# Minibinder variants against intraflagellar transport protein 25 homolog

Target sequence: MRKVDLCLSSEGAEVILATSSDEKHPPENMIDGNLETFWTTTGMFPQEFIVCFHKHVRIERLVIQSYFVRTLRIEKSTSTEPVDFEQWIERDLVHTEGQLQNEEIMAQDDGHATYLRFIITSAFDHFASVYSISAEGIAVSHHS

Starting binder: LKEKHFKIVYLEIYLDLAGRALEAGGDEKLFRGLIEIVENDPELREKVENDPEYLAIYEEVKEVMAQ

Here is the predicted structure of the unmutated complex.
């Protein structure tokens, strides 16, 4: 089996919901493989987005590259619809002026998911930006 | 990504948020923050002055805050 970045749009991933929308910085920028593009929040916290893999996956490692994110909560679902999310990961990120945040998280469980829900509960300023969400892992057969 | 990228993005997003706030009844804390960003960095001030859309937002913010 081959490990891939499960969050790339080229691998079939899609951001199916985002609570902020800005034509210059759309949610697709988080999963396009281009670190020069980003999604940004445009309203009060909390703000959230949902990534759909459109298949069953097993995630081994997450990397989140962002700016101004203070508290990030990640929930996952194994349902066929974007429901029944359970808390999976929570992190307080560090902000250093002029440096992209780079949070690498190893899965502590089997990492089985069909959806990930990312909740930015607070930020260091009036907005937070997400440049990249990547998830190293494998696609699993849909037969189960 | 370079430090200059983050300064420019910071300005651009603050201007976008300010434009939205001007249409939604204002946001004094946001407007004060924008003025501080622009007035304390000559490079960013020049960028605002050279972009008609940014300048229009910035001048309206200053007018609102001067009342």
């Amino acid at each position: 089996m081959r490990k891939v970045d499960l969050c790339l749009s080229s691998e079939g991933a899609e951001v199916i919901l985002a609570t902020s929308s800005d034509e210059k910085h759309p949610p697709e920028n988080m999963i396009d493989g281009n670190l020069e593009t980003f999604w940004t929040t445009t309203g009060m916290f909390p703000q959230e987005f949902i990534v759909c893999f459109h298949k069953h996956v097993r995630i081994e490692r997450l990397v989140i590259q962002s700016y101004f994110v203070r508290t990030l909560r990640i929930e996952k679902s194994t349902s066929t619809e974007p429901v029944d999310f359970e808390q999976w990961i929570e992190r307080d990120l560090v902000h250093t002026e002029g440096q992209l945040q780079n949070e690498e998280i190893m899965a502590q469980d089997d990492g089985h998911a069909t959806y990930l829900r990312f909740i930015i509960t607070s930020a260091f300023d009036h907005f937070a930006s997400v440049y990249s969400i990547s998830a190293e892992g494998i696609a699993v057969s849909h037969h189960s | 990504l370079k430090e200059k990228h983050f300064k420019i993005v910071y300005l651009e997003i603050y201007l976008d948020l300010a434009g939205r706030a001007l249409e939604a009844g204002g946001d004094e804390k946001l407007f004060r923050g924008l003025i501080e960003i622009v007035e304390n960095d000559p490079e960013l001030r020049e960028k605002v002055e050279n972009d008609p859309e940014y300048l229009a937002i910035y001048e309206e913010v200053k007018e609102v805050m001067a009342q």

The site on intraflagellar transport protein 25 homolog consisted mostly of loops, with Y67 and Y131 contributed by strands. Binder helix 1 ran from target L100 and Y131, past F38, F68 and F127, toward T42 and S21, while helix 2 met target H126. All structures and binding effects here are computed estimates, and confirming them would take experiments. Mutation positions refer to the binder.

## 1. Positions 6, 9 and 13

The first mutant combined F to L at position 6, V to I at position 9 and I to Q at position 13, all in helix 1. F6 had rested against target Y67, G98, Q99 and L100, V9 against target F38, and I13 against target F38, T40 and F127. It came out far behind in the prediction, with no reliable bound arrangement to explain why.

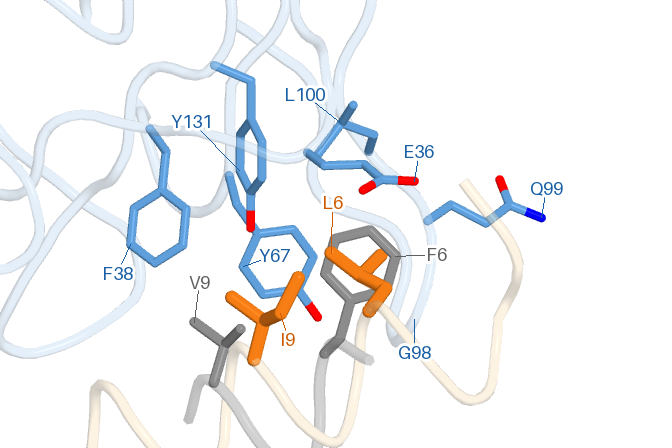
F to L at position 6 and V to I at position 9 (old side chains gray, new orange), near target F38, Y67 and L100 (blue). In every panel, a dashed line is a polar contact in that particular model; the text goes by what most predictions agree on, which may be fewer bonds.

## 2. Position 9

V to I at position 9 was tested alone, where valine touched target F38. The prediction put it far behind. Isoleucine still met F38, so the contacts did not explain the drop, though its extra carbon may have fitted poorly.

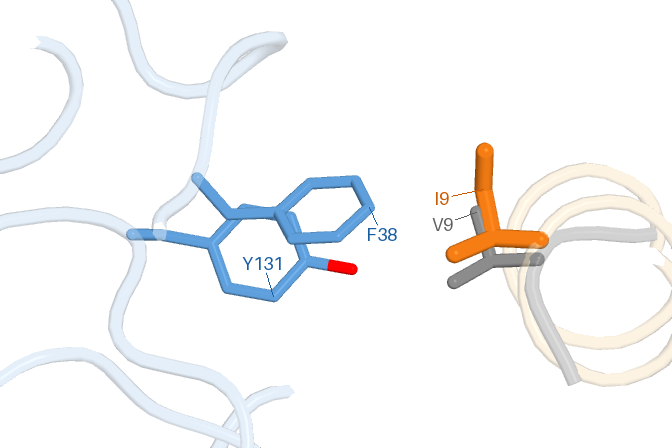
V to I at position 9, with target F38 and Y131.

## 3. Positions 5, 10 and 17

Helix 1 received H to F at position 5, Y to V at position 10 and L to Q at position 17. H5 had hydrogen-bonded to target Y131, Y10 had bonded to target D125 while touching F68 and F127, and L17 had met target T42, H126 and F127. This mutant came out far behind. F5 only grazed Y131, V10 touched target Y67 and F68, and Q17 bonded to the target's T41 backbone. Losing the original hydrogen bonds may have contributed.

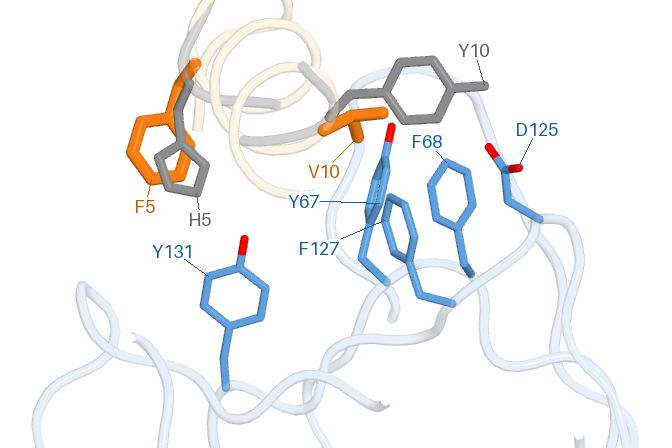
Y to V at position 10 and H to F at position 5, with target F68, D125 and Y131.

## 4. Positions 6, 17 and 20

F to W at position 6 and L to R at position 17 joined R to K at position 20. The first two altered packing near target Y67 and F127, respectively, while R20 had touched target T42 and hydrogen-bonded to the S21 backbone. The combination fell far behind in the prediction. Its placement was uncertain, leaving the cause unresolved.

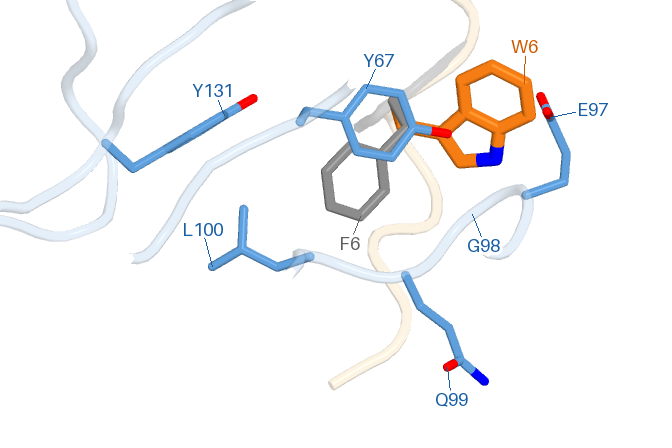
F to W at position 6, laid onto the earlier design's pose near target Y67, Q99 and L100.

## 5. Positions 9, 20 and 45

This mutant carried V to R at position 9, R to Y at position 20 and R to K at position 45. V9 had touched target F38 and R20 target S21 and T42, while R45, in helix 3, had no lasting contact. It finished far behind and could not be placed reliably. A long, charged side chain may have suited F38 poorly.

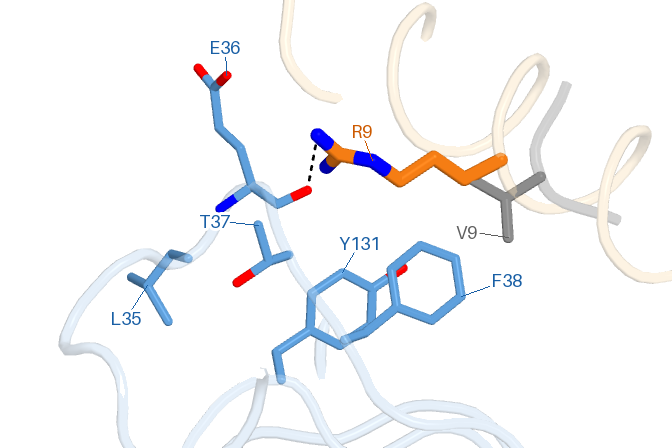
V to R at position 9, with target E36, F38 and Y131.

## 6. Position 29

K to D at position 29 reversed the charge of a helix 2 residue lying against target H126. The mutant came out ahead in the prediction and became the working design. D29 scarcely reached H126, so the benefit may have come from a more suitable local charge.

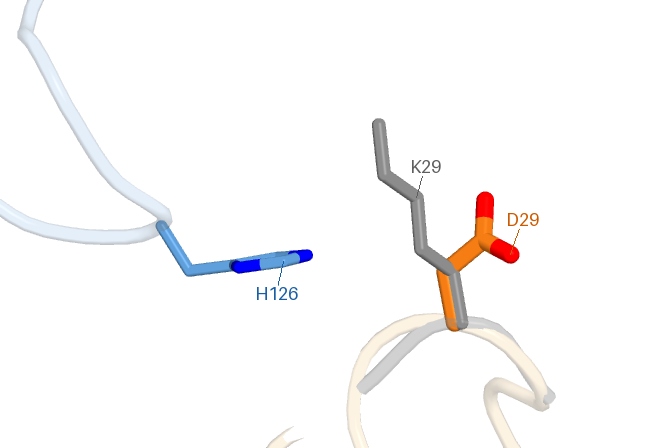
K to D at position 29, with target H126.

## 7. Positions 6, 10 and 30

F to L at position 6, Y to Q at position 10 and L to F at position 30 came together. F6 had met target Y67 and the G98 loop, Y10 target F68, D125 and F127, and L30, in helix 2, target H126. The result lay far behind the working design. All three replacements kept those partners, but binder I13 lost target F38, and binder L17 lost target H126 and F127, suggesting a shifted helix.

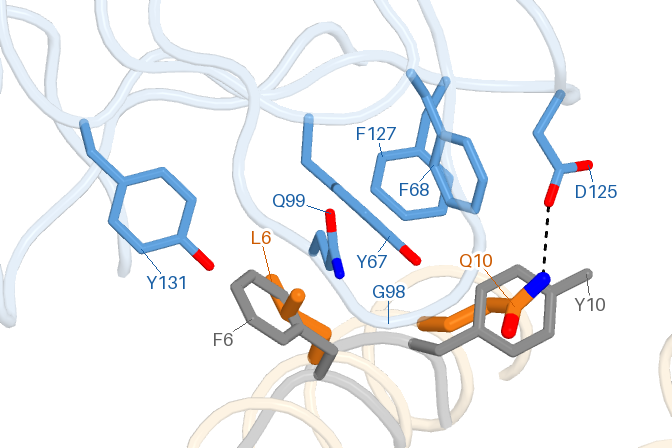
F to L at position 6 and Y to Q at position 10, with target Y67, F68 and D125.

## 8. Positions 17, 20 and 30

The mutations were L to A at position 17, R to K at position 20 and L to I at position 30. Between them, the old residues had covered target S21, T42, H126 and F127. In the prediction, the mutant trailed far behind. K20 formed a salt bridge with target D22, but A17 and I30 held no stable contacts, and the lost packing probably outweighed the new charge pair.

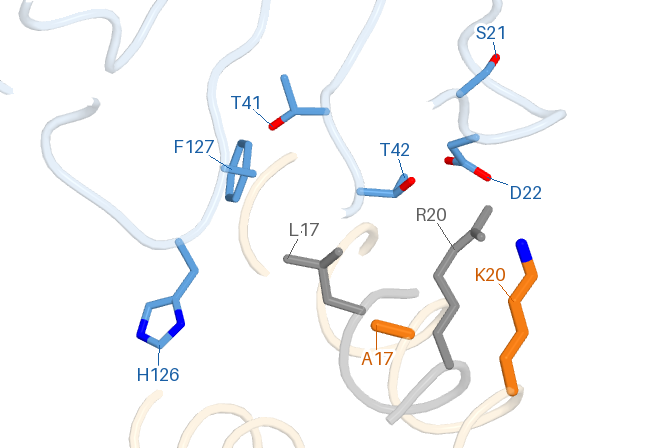
L to A at position 17 and R to K at position 20, with target D22, T42 and H126.

## 9. Position 17

L to E at position 17 put an acid where leucine had met target T42, H126 and F127. It came out behind. E17 touched and hydrogen-bonded to H126 alone, and binder D16 paired with target K24, but binder Y14 lost its hydrogen bonds to target D125 and H126. The new polar contacts apparently did not repay those losses.

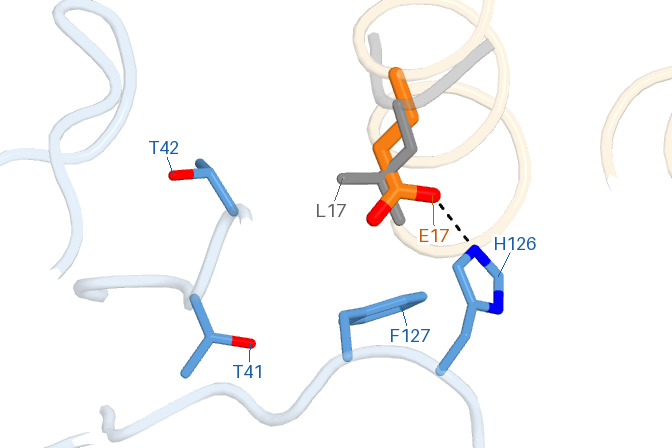
L to E at position 17, with target T42, H126 and F127.

## 10. Position 10

Y to L at position 10 replaced the tyrosine contacting target F68, D125 and F127. This left the design far behind in the prediction, without a dependable binding geometry. Leucine is shorter and its side chain cannot hydrogen-bond to D125, which may explain the result.

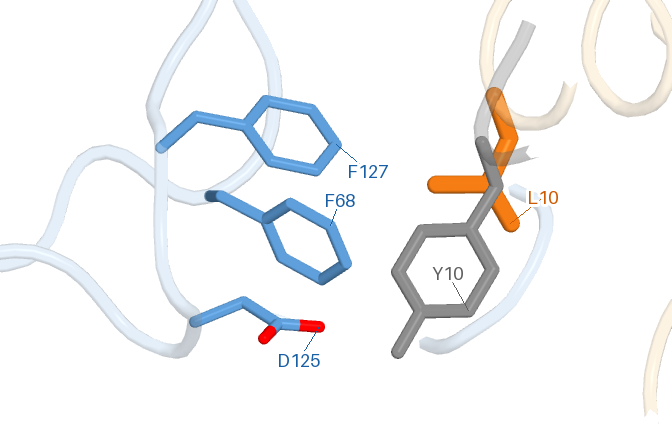
Y to L at position 10, with target F68, D125 and F127.

## 11. Position 6

F to A at position 6 replaced the ring lying against target Y67, G98, Q99 and L100. The mutant came out far behind, and its position on the target was unresolved. A methyl group probably covered too little of this patch.

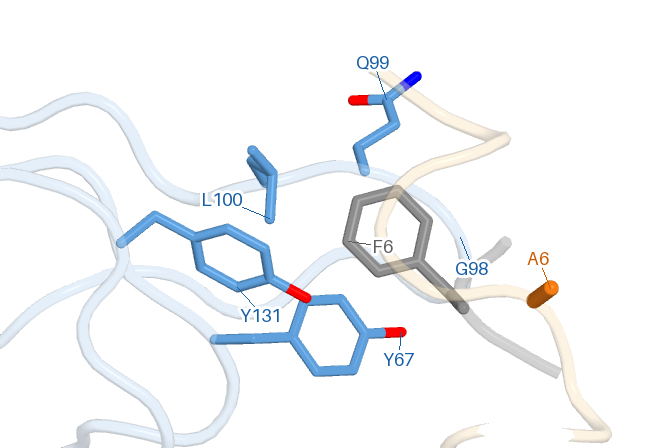
F to A at position 6, with target Y67, G98, Q99 and L100.

## 12. Position 5

H to Y at position 5 changed the residue that touched and hydrogen-bonded to target Y131. The prediction placed it far behind and gave no trustworthy complex. The larger tyrosine may have been unable to reproduce histidine's bonding geometry.

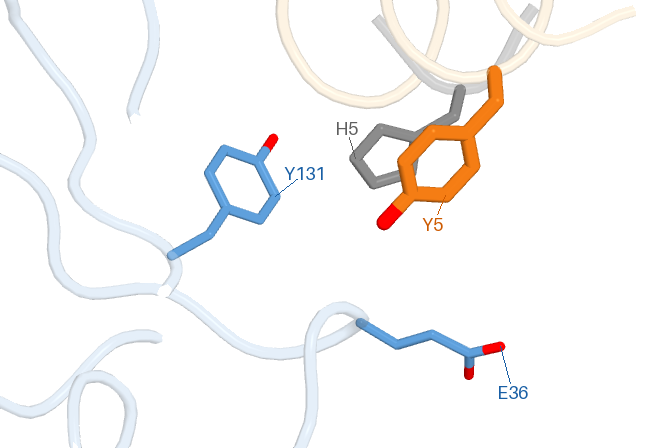
H to Y at position 5, with target E36 and Y131.

## 13. Positions 1, 6 and 13

L to M at position 1 accompanied F to Y at position 6 and I to A at position 13. L1, in the opening loop, had touched target L100 and Y131, F6 the target's Y67 patch, and I13 target F38, T40 and F127. The mutant ended far behind, with no convincing bound orientation. Both the added hydroxyl at 6 and the smaller side chain at 13 were plausible causes.

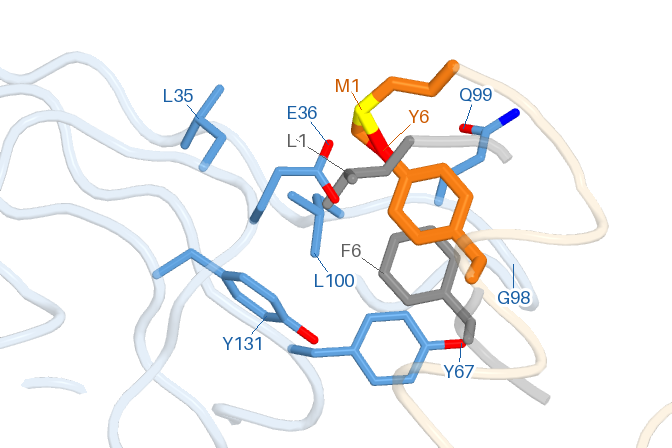
F to Y at position 6 and L to M at position 1, with target Y67, L100 and Y131.

## 14. Positions 1, 17 and 30

Next came L to F at position 1, L to R at position 17 and L to M at position 30. L1 had met target L100 and Y131, L17 target T42, H126 and F127, and L30 target H126. The mutant came out far behind in the prediction. F1 added target L35 and E36, and R17 made polar contacts with target D22, T40 and T41. However, R17 and M30 both left H126, and binder Y14 lost its hydrogen bond there, which may have mattered more.

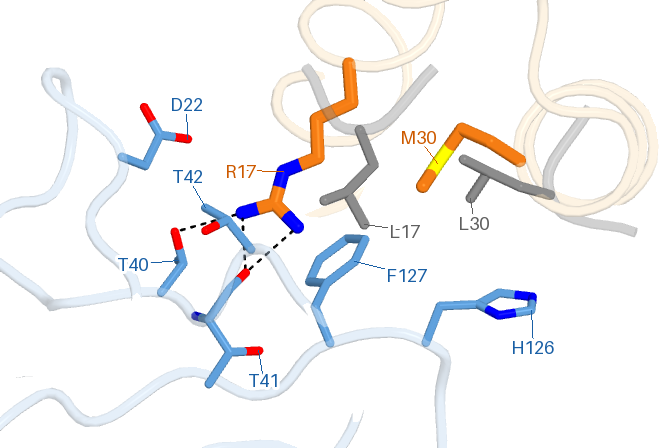
L to R at position 17 and L to M at position 30, with target D22, T42 and H126.

## 15. Position 17

L to V at position 17 shortened the side chain meeting target T42, H126 and F127. It landed far behind the working design. V17 retained only F127, and binder L1 and H5 both lost target Y131. Since glutamate had cost less, reach toward H126 may have counted for more than hydrophobicity alone.

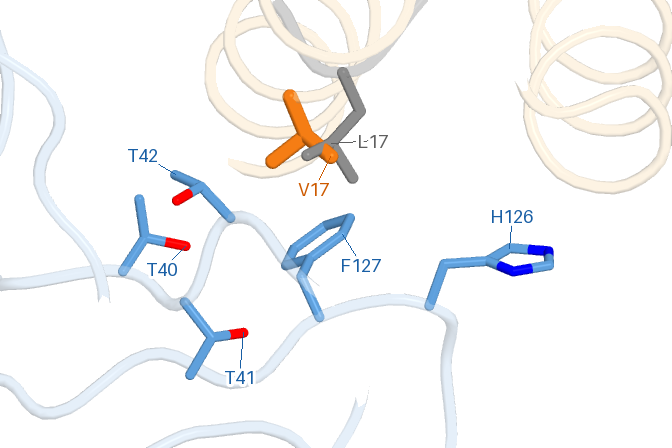
L to V at position 17, with target T42, H126 and F127.

## 16. Position 2

K to S at position 2 changed a loop residue with no persistent target contact. This mutant came out far ahead in the prediction and became the working design, retaining D29. S2 also made no lasting contact, but binder L1 gained target E36 and binder F6 gained target Y131. Serine often caps the start of a helix, so it may have steadied helix 1.

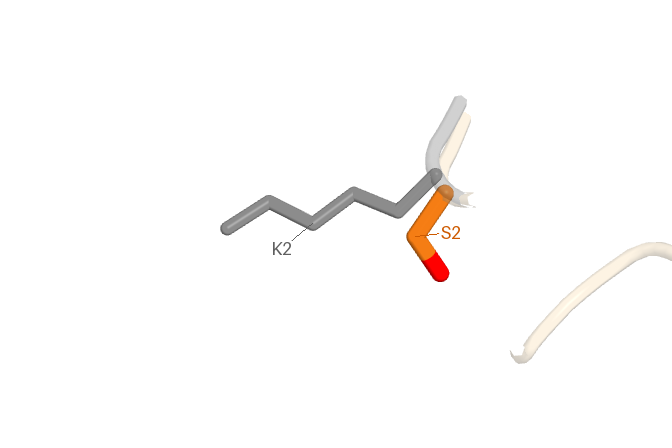
K to S at position 2, with no target residue near enough to draw.

## 17. Position 6

F to L at position 6 was tested alone, where the ring now touched target Y67, G98, Q99, L100 and Y131. The prediction left it far behind. L6 kept all but Y131, and binder E3 reached G98, while binder I13, Y14 and R20 lost contacts with target T40, H126 and S21, respectively. The ring probably helped seat the whole helix.

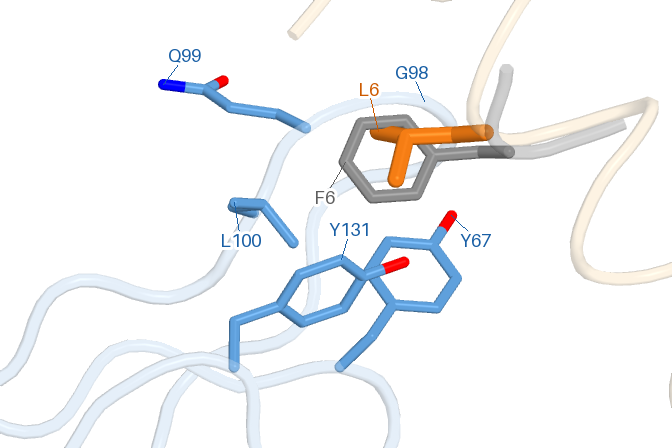
F to L at position 6, with target Y67, L100 and Y131.

## 18. Positions 4, 8 and 10

Helix 1 received K to E at position 4, I to L at position 8 and Y to R at position 10. Only Y10 had consistently touched the target, at F68, D125 and F127. The mutant came out ahead, and all three mutations entered the working design. R10 kept both aromatic partners and formed a salt bridge with D125, while E4 and L8 stayed off the interface. Binder E3 gained target G98 and binder E12 bonded to target H25, though binder I13 lost target F38. Arginine's long, positively tipped chain plausibly suited this spot, but its effect was not isolated.

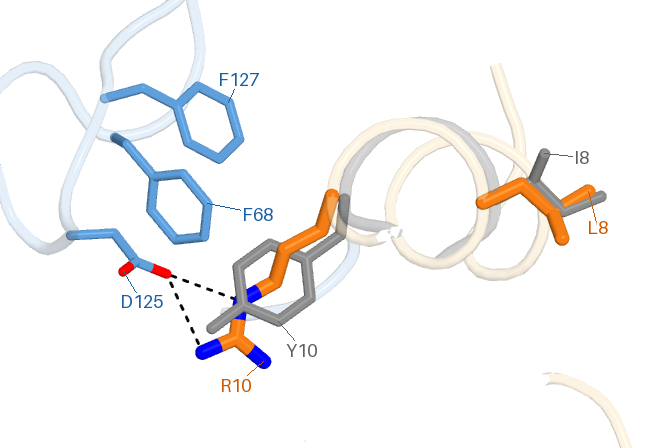
Y to R at position 10 and I to L at position 8, with target F68, D125 and F127.

## 19. Positions 1, 10 and 14

This mutant combined L to Y at position 1, R to W at position 10 and Y to T at position 14. L1 had touched target E36, L100 and Y131, R10 had paired with target D125, and Y14 had hydrogen-bonded to target D125 and H126 while touching F127. It came out behind in the prediction. Y1 bonded to the target backbone at L35 and E36, W10 exchanged the salt bridge for a hydrogen bond, and T14 merely brushed F127. Losses around D125 probably outweighed the gains.

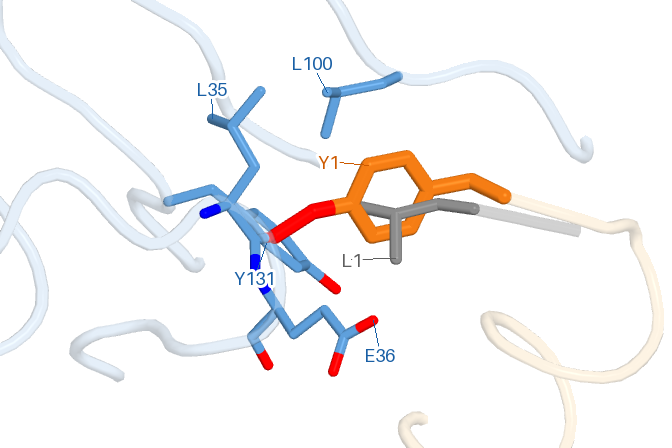
L to Y at position 1, with target L35, E36, L100 and Y131.

## The final design and what the predictions favor

The best design came out far ahead of the start, with a confidently predicted interface. It carried K to S at position 2, K to E at position 4, I to L at position 8, Y to R at position 10 and K to D at position 29.

Final binder: LSEEHFKLVRLEIYLDLAGRALEAGGDEDLFRGLIEIVENDPELREKVENDPEYLAIYEEVKEVMAQ

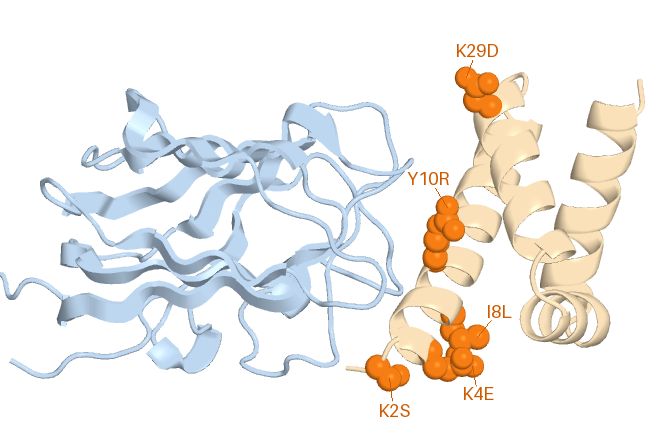
The final complex, with the target pale blue, the binder pale orange and side chains that differ from the start as orange spheres.

The predictions favor a closely fitted face on binder helix 1: histidine at 5 for target Y131, phenylalanine at 6 for target Y67 and L100, compact valine at 9 for target F38, and leucine at 17 for target T42, H126 and F127. At position 10 they favor arginine or tyrosine, which can lie against target F68 and F127 while bonding to D125. Binder L1, I13, Y14, R20 and L30 completed the main contacts, but were only changed in combinations. Outside that face, serine at 2 and aspartate at 29 were each preferred to lysine.

The predictions disfavor shrinking positions 6 or 17, enlarging 5 or 9, and placing leucine at 10 or glutamate at 17. They also argue against adding polar contacts at the edge of the site at the expense of those around target D125, H126 and F127.